Reshaping a nanobody against a lasso peptide biosynthesis B2 protein

The surface this nanobody covers is a largely hydrophobic stretch of helices, strands and loops, with a few acidic side chains at its edges. It belongs to the lasso peptide biosynthesis B2 protein from Thermoactinomycetaceae. All structures and effects described here are computed from predicted complexes, and none is measured.

The target sequence is: MGKFCSFLLSYWYLIYFYIEVRRKGLPAVVNIMKGKGQRKKRRWISEPFIVSGYQLACKMHFLNVECLERSLALYQLLSINSYESRFCIGIRYKPFLSHAWVESKIKTIDESDNRNKFHVFLTLPVEGVEDVEYRLSSNSI

The starting nanobody is: QVQLQESGGGLVQAGGSLRLSCAASGNNVSLYFAGWYRQAPGKEREFVAAIDFNDKTYYADSVKGRFTISRDNAKNTVYLQMNSLKPEDTAVYYCASAMHGYWGQGTQVTVSS

Backbone model:
Amino acid sequence: MGKFCSFLLSYWYLIYFYIEVRRKGLPAVVNIMKGKGQRKKRRWISEPFIVSGYQLACKMHFLNVECLERSLALYQLLSINSYESRFCIGIRYKPFLSHAWVESKIKTIDESDNRNKFHVFLTLPVEGVEDVEYRLSSNSI
Amino acid sequence: QVQLQESGGGLVQAGGSLRLSCAASGNNVSLYFAGWYRQAPGKEREFVAAIDFNDKTYYADSVKGRFTISRDNAKNTVYLQMNSLKPEDTAVYYCASAMHGYWGQGTQVTVSS
């Protein structure tokens, strides 16, 4: 029940973000996500079911979902179930590459170690972020 | 597969202007974090300018006030307007997409005195 619900929600969110990012662009999607601050009851689908359903949806998806869509979907799934999380986009110079991930207290999905590899330039919820300009100029990461 | 095509390079006299273009092919290509790097002979590739998905722009100190990066999402194209060009700006200019780590083939810019 919990895993099946998590799978179906994750599968739908992956489709939704895949389409909306391509139709509206990432800035529009991020703005929509910023505006979804709503009071929530604490309703916990058990974290093993959250994780296993989400991971199965990513593995079995017919769309070529990448880190961006996967991270947006996971952030949304955690948010509607009142799990605290943070969506991040970061960049590195060598190679010149960006990556999107989710930070969470749920260790099996937490990717906060990416802050050691990437310099964060966007978060949801919004926080102060490092000015990536000096790092781009220095060729250092 | 994503391909980046630079254009607009050439020979210009010092004090002149050039506009570089970088067109991305494919609907899955994202120029949401795109940039320009340059490489002069015998030197390492260096950062010039970048634009993120919020249209925030970033510049190397050596080009601030002279170069402007911009993006046209409808054309899937990023531009570098280069004004007040100096001989030290002579290099091969590369377009890059951070989302996938792709680089263009490069376009030569030569600034004569």
């Amino acid at each position: 029940m919990g895993k099946f619900c998590s799978f179906l929600l994750s599968y739908w969110y992956l489709i939704y973000f895949y389409i909306e990012v391509r139709r509206k662009g990432l800035p529009a999607v991020v703005n929509i996500m910023k505006g979804k601050g709503q009071r929530k009851k604490r309703r916990w689908i058990s974290e093993p079911f959250i994780v296993s359903g989400y991971q199965l949806a990513c593995k079995m998806h017919f769309l070529n979902v990448e880190c961006l869509e996967r991270s947006l979907a996971l952030y949304q799934l955690l948010s509607i179930n009142s799990y605290e999380s943070r969506f991040c986009i970061g960049i590195r110079y060598k190679p010149f590459l960006s990556h999107a991930w989710v930070e969470s207290k749920i260790k099996t999905i937490d990717e906060s170690d990416n802050r050691n590899k990437f310099h964060v330039f966007l978060t949801l919820p919004v926080e102060g972020v490092e000015d990536v300009e000096y790092r781009l100029s220095s060729n250092s990461i | 597969q994503v391909q980046l095509q630079e254009s607009g390079g050439g020979l210009v006299q010092a004090g002149g202007s050039l506009r570089l273009s970088c067109a991305a092919s494919g609907n899955n290509v994202s120029l949401y974090f795109a940039g320009w790097y340059r490489q002069a002979p015998g030197k390492e590739r260096e950062f010039v300018a970048a634009i993120d998905f919020n249209d925030k722009t970033y510049y190397a100190d050596s080009v601030k006030g002279r170069f402007t990066i911009s993006r046209d999402n409808a054309k899937n194209t990023v531009y570098l307007q280069m004004n007040s060009l100096k001989p030290e700006d002579t290099a091969v200019y590369y377009c890059a997409s951070a989302m996938h780590g792709y680089w263009g083939q490069g376009t030569q810019v030569t600034v004569s005195s």

Residues are numbered sequentially along each chain, without an antibody numbering scheme. Every step mutates the nanobody and is compared with the best design so far.

The first step is Asn54Tyr + Ala98Leu + His100Asn, and predicted affinity decreases sharply. In the starting design, CDR3 residue Ala98 lies against the target's Phe96, Leu97 and Ser98, hydrogen bonding backbone to backbone with that serine. Nanobody positions 54 and 100 make little or no contact. The variant cannot be placed reliably, so crowding by leucine is only a suspicion. The starting design stays.

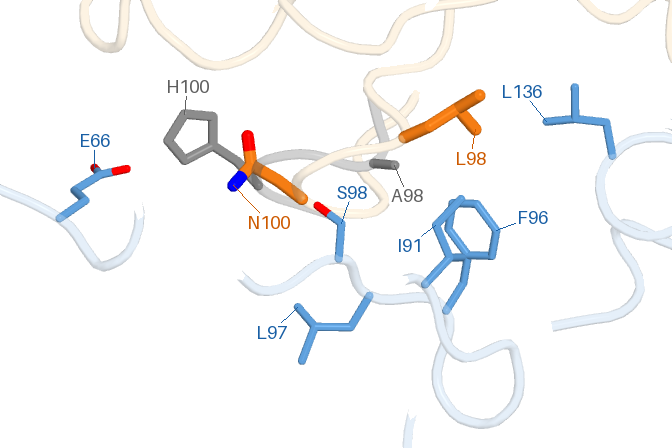
Ala98Leu and His100Asn near target Glu66, Phe96, Leu97 and Ser98, with old side chains gray, new ones orange and target residues blue. Each close-up shows one of several predicted models, with close polar atoms joined by dashes; some don't hold up in repeat predictions, and the text doesn't count them.

Asp52Tyr, in CDR2, ranks far better. The aspartate only grazes the target's Phe121, whereas tyrosine rests against target Ile91 and Phe121 and hydrogen bonds to target Tyr93. Nanobody Ala50 also gains contact with the target's Phe96. Replacing a charge with a ring probably suits this nonpolar patch, and the mutation is carried forward.

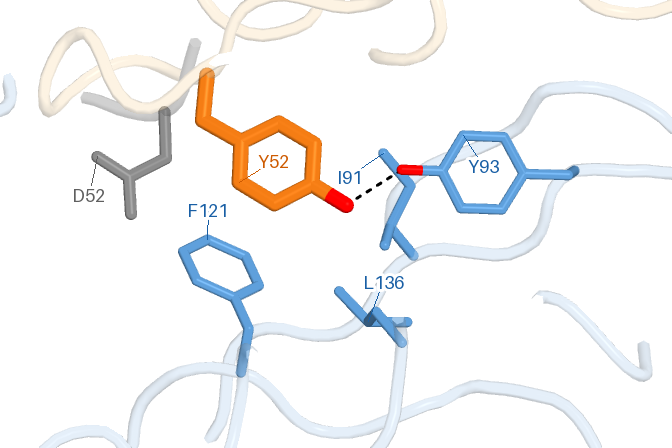
Asp52Tyr beside target Ile91, Tyr93 and Phe121.

Tyr32Asn, in CDR1, leaves the ranking about the same. Asparagine still touches the target's Leu26 but gives up the tyrosine's hydrogen bond to that residue's backbone and its contact with target Gly25. Elsewhere, nanobody Lys64 gains a salt bridge to target Glu133, while nanobody Met99 loses a backbone hydrogen bond. The tyrosine seems dispensable, but the best design so far is unchanged.

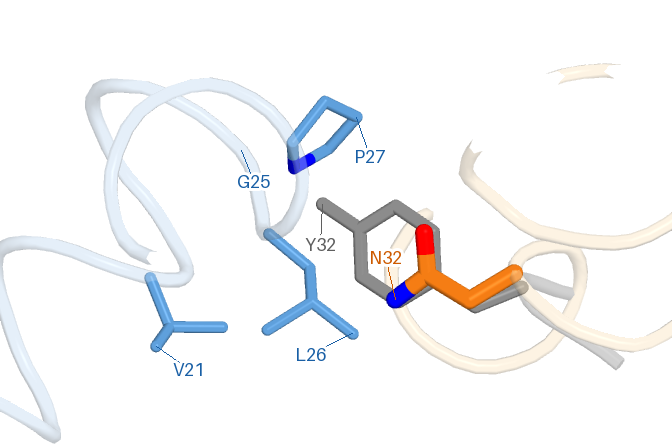
Tyr32Asn near target Val21, Gly25, Leu26 and Pro27.

The calculation disfavors Tyr52Leu + Phe53Pro + Lys56His + Gly101Ser. In CDR2, Leu52 keeps only the target's Phe121, Pro53 no longer reaches target Val30 and Leu122, and His56 drops the salt bridge to target Glu133. In CDR3, Ser101 adds a hydrogen bond to the backbone of target Phe96. The thinner CDR2 contact may outweigh that gain, though no single mutation can be blamed. None is kept.

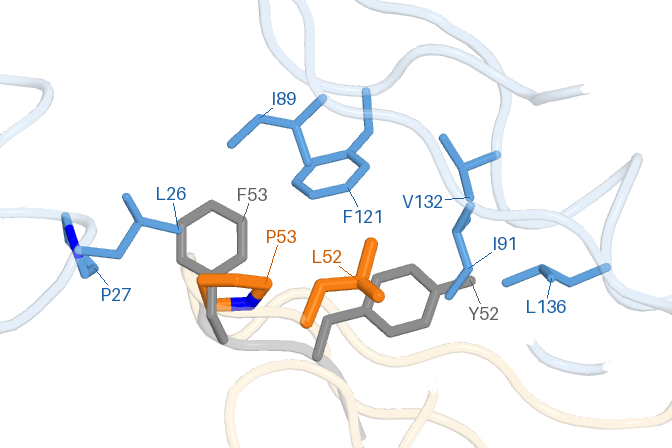
Phe53Pro and Tyr52Leu among target Leu26, Pro27, Ile91 and Phe121.

With Ala34Pro + Tyr52Gly + Phe53Gly, the nanobody is much less likely to bind, by the model. No dependable complex emerges. The glycines remove the rings that covered target Leu26, Pro27, Val30, Ile91 and Phe121, and proline could distort the nanobody's backbone at position 34, which scarcely meets the target. Either might explain the result, and the variant is dropped.

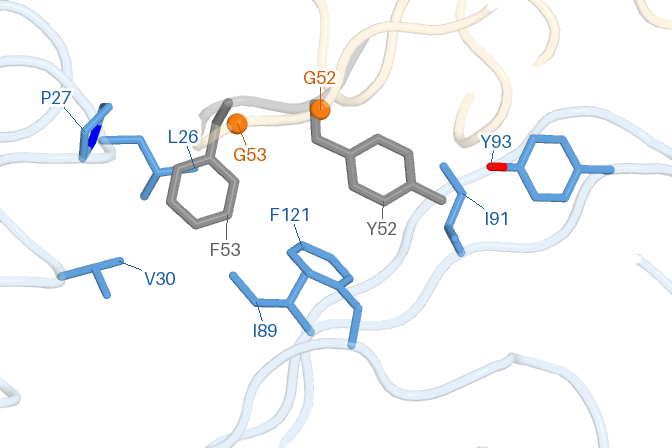
Phe53Gly and Tyr52Gly, laid onto the earlier design's pose, near target Leu26, Val30, Ile91 and Phe121.

Tyr52Leu + Lys56Arg + Tyr58Ile has a large positive predicted effect. The nanobody's Tyr58 merely brushed target Tyr93, but Ile58 settles against target Tyr93, Val132, Glu133 and Tyr134. Leu52 holds target Ile91 and Phe121 without the tyrosine's hydrogen bond, and Arg56 gives up the salt bridge, so neither polar link appears essential. A branched side chain may fit better at position 58, although this step does not isolate it. All three mutations are carried forward.

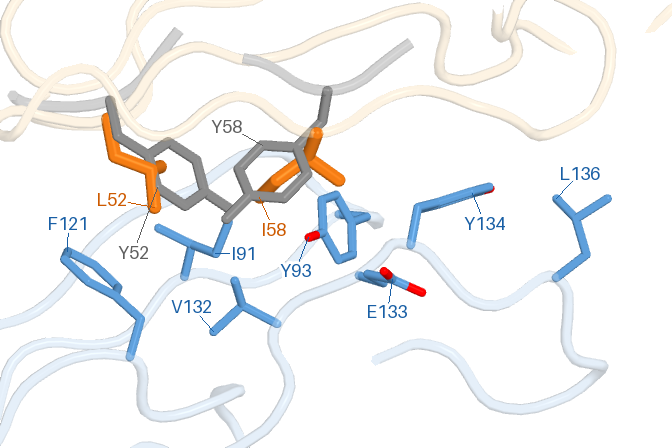
Tyr58Ile and Tyr52Leu with target Ile91, Tyr93, Phe121, Val132 and Tyr134.

Predicted affinity decreases with Phe53Val. The phenylalanine spans the target's helix residues Leu26, Pro27 and Val30 and its strand residues Ile89, Phe121 and Leu122. Valine retains only Leu26, Pro27 and Phe121 of these. It is hydrophobic but apparently too short to fill the space, so Phe53 stays in the nanobody.

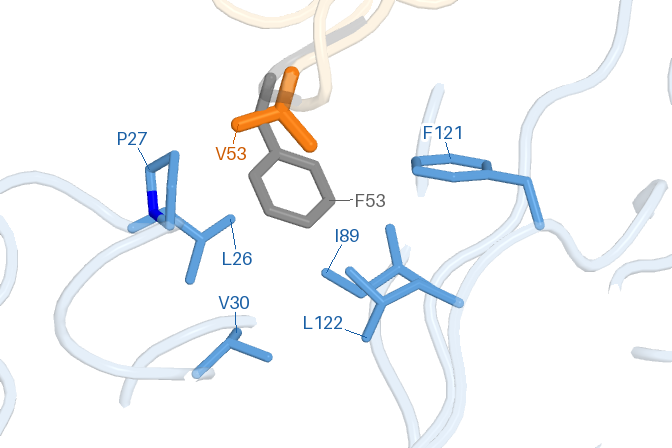
Phe53Val among target Leu26, Pro27, Val30, Ile89, Phe121 and Leu122.

Ala98Leu, now on its own, ranks far worse. Leucine preserves the backbone hydrogen bond to target Ser98 and still touches target Phe96, but loses alanine's close fit against target Leu97 and Ser98. The nanobody shifts, and its framework residues Tyr37 and Phe47 let go of target Tyr93. Where two backbones run this close, there seems to be room only for a small side chain. Alanine is retained.

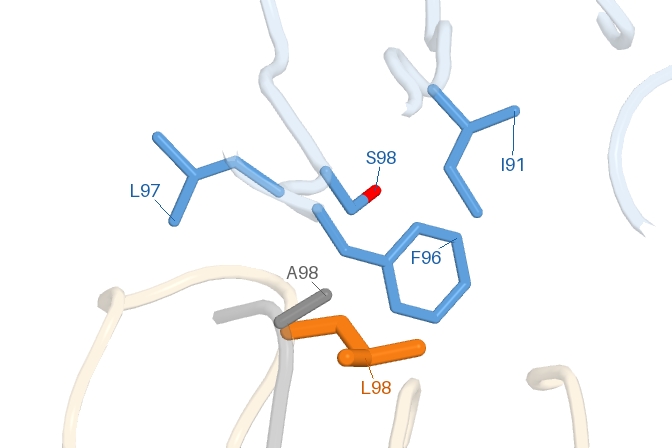
Ala98Leu next to target Phe96, Leu97 and Ser98.

For Phe33Val + Arg56Lys + Met99Phe, the predicted effect is roughly neutral. In CDR3, Phe99 lies against target Cys67, Leu68, Ile89, Ser98 and His99, a patch that methionine hardly reached. In CDR1, Val33 keeps target Ser98 and picks up Ile91, but surrenders the target's Leu26, Ile89 and Phe121. Nanobody Lys56, like the arginine, makes only glancing contact. Gains and losses may cancel, and the best design so far stands.

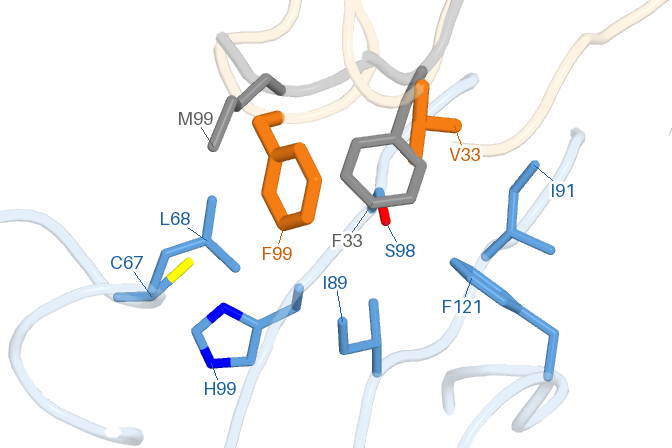
Phe33Val and Met99Phe near target Cys67, Leu68, Ile89, Ile91, Ser98 and His99.

Phe53Leu is disfavored by the calculation. Leucine touches the target's Leu26 and Pro27 but loses its Val30, Ile89, Phe121 and Leu122. Together with the valine result, this suggests that the site needs the reach and flat face of a ring as well as hydrophobicity. The nanobody keeps Phe53.

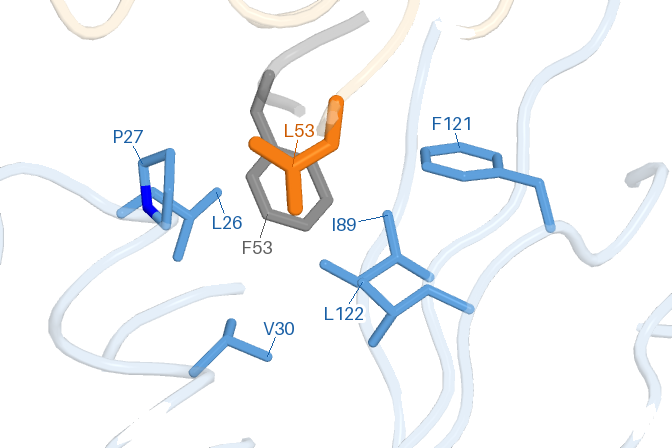
Phe53Leu among target Leu26, Pro27, Val30, Ile89, Phe121 and Leu122.

Val29Trp + Ile58Tyr + Ala96Leu + Ala98Leu makes binding far less likely, by the model. Trp29 gives CDR1 new contacts with target Val21, Arg22, Glu66 and Leu68, but the nanobody shifts. Its Tyr58 trades target Tyr93 and Tyr134 for Leu136, while its Leu96 and Trp103 fall away from target Phe96. Ala98Leu already ranked far worse alone and could account for much of the decline, so the other mutations are hard to judge. All are discarded.

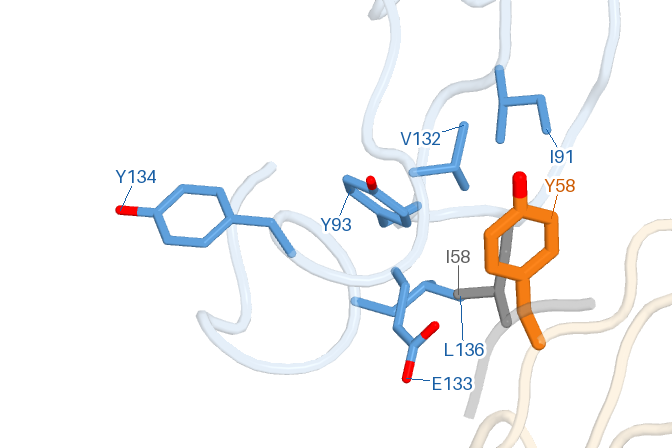
Ile58Tyr near target Tyr93, Val132, Glu133, Tyr134 and Leu136.

Next comes Tyr32Asn + Phe33Val + Asn54Asp + Met99Phe, and predicted affinity increases. Nanobody Phe99 again covers the patch around target Cys67, Leu68 and Ile89, and Val33 meets target Ile91 and Ser98. The nanobody's Asn32 keeps only target Leu26, and its Asp54 makes no lasting contact. Arg56, retained this time, hydrogen bonds to the backbone of target Phe121. That bond may help, but three of these mutations appeared in neutral steps, and the contacts do not settle why this combination gains. It becomes the best design so far.

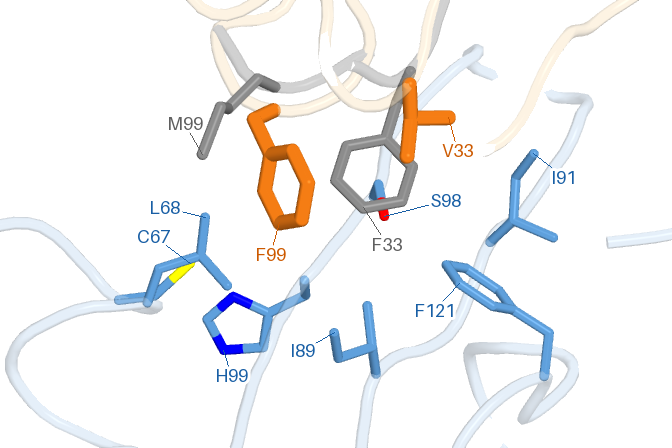
Phe33Val and Met99Phe with target Cys67, Leu68, Ile89, Ile91, Ser98 and Phe121.

The predicted effect of Ile58Trp is negative. Tryptophan keeps target Tyr93 and Val132 and extends to Glu133 and Leu136, but loses target Tyr134. Across the interface, nanobody Phe99 parts from target Leu68. The bulky ring probably seats the nanobody less well despite its wider reach, and isoleucine stays.

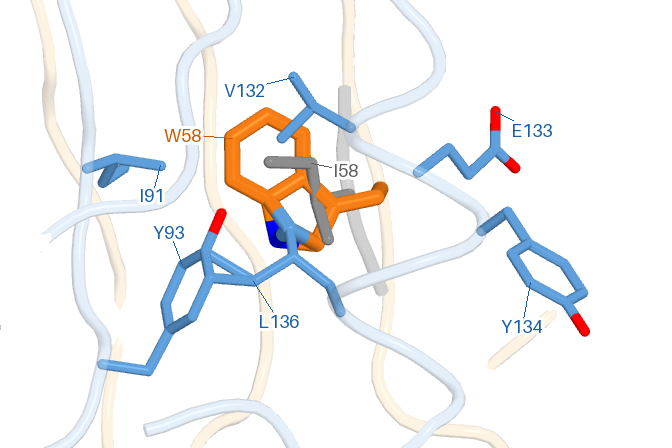
Ile58Trp beside target Tyr93, Val132, Glu133, Tyr134 and Leu136.

Asn28Phe + Val33Asp + Ala34Tyr + Ile58Phe is strongly disfavored by the calculation. Nanobody Asp33 hydrogen bonds to target Ser98 but abandons target Ile91, plausibly leaving a charge in nonpolar surroundings. Phe58 loses target Tyr93 and Tyr134, and the new rings at nanobody positions 28 and 34 only skim the surface. Nanobody Phe99 also releases target Cys67 and Leu68. The causes cannot be separated, and nothing is carried forward.

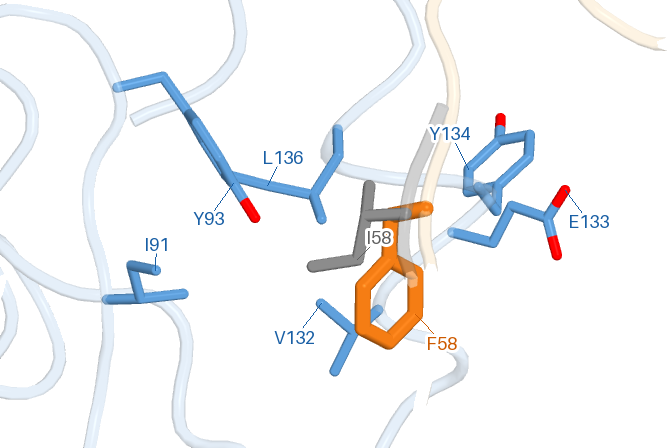
Ile58Phe near target Tyr93, Val132, Glu133, Tyr134 and Leu136.

Val33Tyr + Ala98Phe + Phe99Tyr + His100Asn ranks far worse. The model finds no trustworthy placement, so the new contacts are unknown. A ring at nanobody position 98 likely crowds the spot where leucine was already disfavored. The step also adds a hydroxyl at position 99 and removes the histidine that now hydrogen bonds to target Glu66. The variant is set aside.

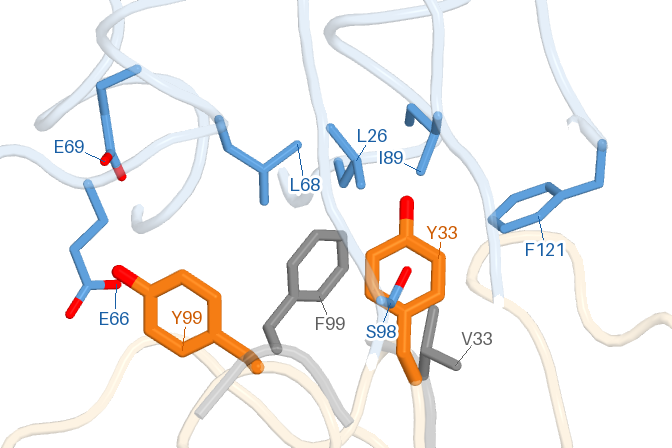
Phe99Tyr and Val33Tyr, laid onto the earlier design's pose, near target Glu66, Leu68, Ile89, Ser98 and Phe121.

The best design overall carries Tyr32Asn + Phe33Val + Asp52Leu + Asn54Asp + Lys56Arg + Tyr58Ile + Met99Phe. It ranks far better than the start, and its interface is predicted with confidence.

Its sequence is: QVQLQESGGGLVQAGGSLRLSCAASGNNVSLNVAGWYRQAPGKEREFVAAILFDDRTIYADSVKGRFTISRDNAKNTVYLQMNSLKPEDTAVYYCASAFHGYWGQGTQVTVSS

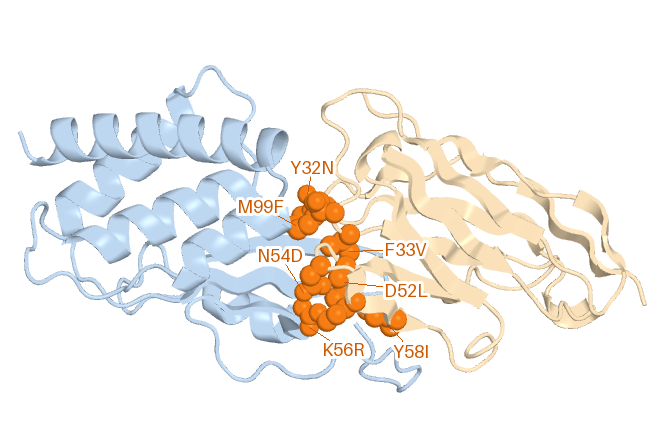
The final complex, with the target pale blue, the nanobody pale orange and side chains that differ from the start as orange spheres.

Against this target, the predictions favor hydrophobic side chains sized to each site. The clearest preferences are phenylalanine at nanobody position 53, bridging the target's Leu26 helix and Phe121 strand, and alanine at position 98, where CDR3 pairs with the backbone of target Ser98. Nanobody position 52 suits tyrosine or leucine against target Phe121, and position 58 suits isoleucine against target Tyr93, Val132 and Tyr134. The nanobody's Val33, Arg56 and Phe99 are supported only in combination, while its Tyr37, Ala50, Ala96 and Trp103 surround target Phe96.

The predictions argue against shrinking nanobody position 53, enlarging position 98, putting a bulky ring at 58 or leaving aspartate at 52, and more tentatively against a charge at 33. They favor a snug fit over added bulk, since new contacts in one place often come with losses in another.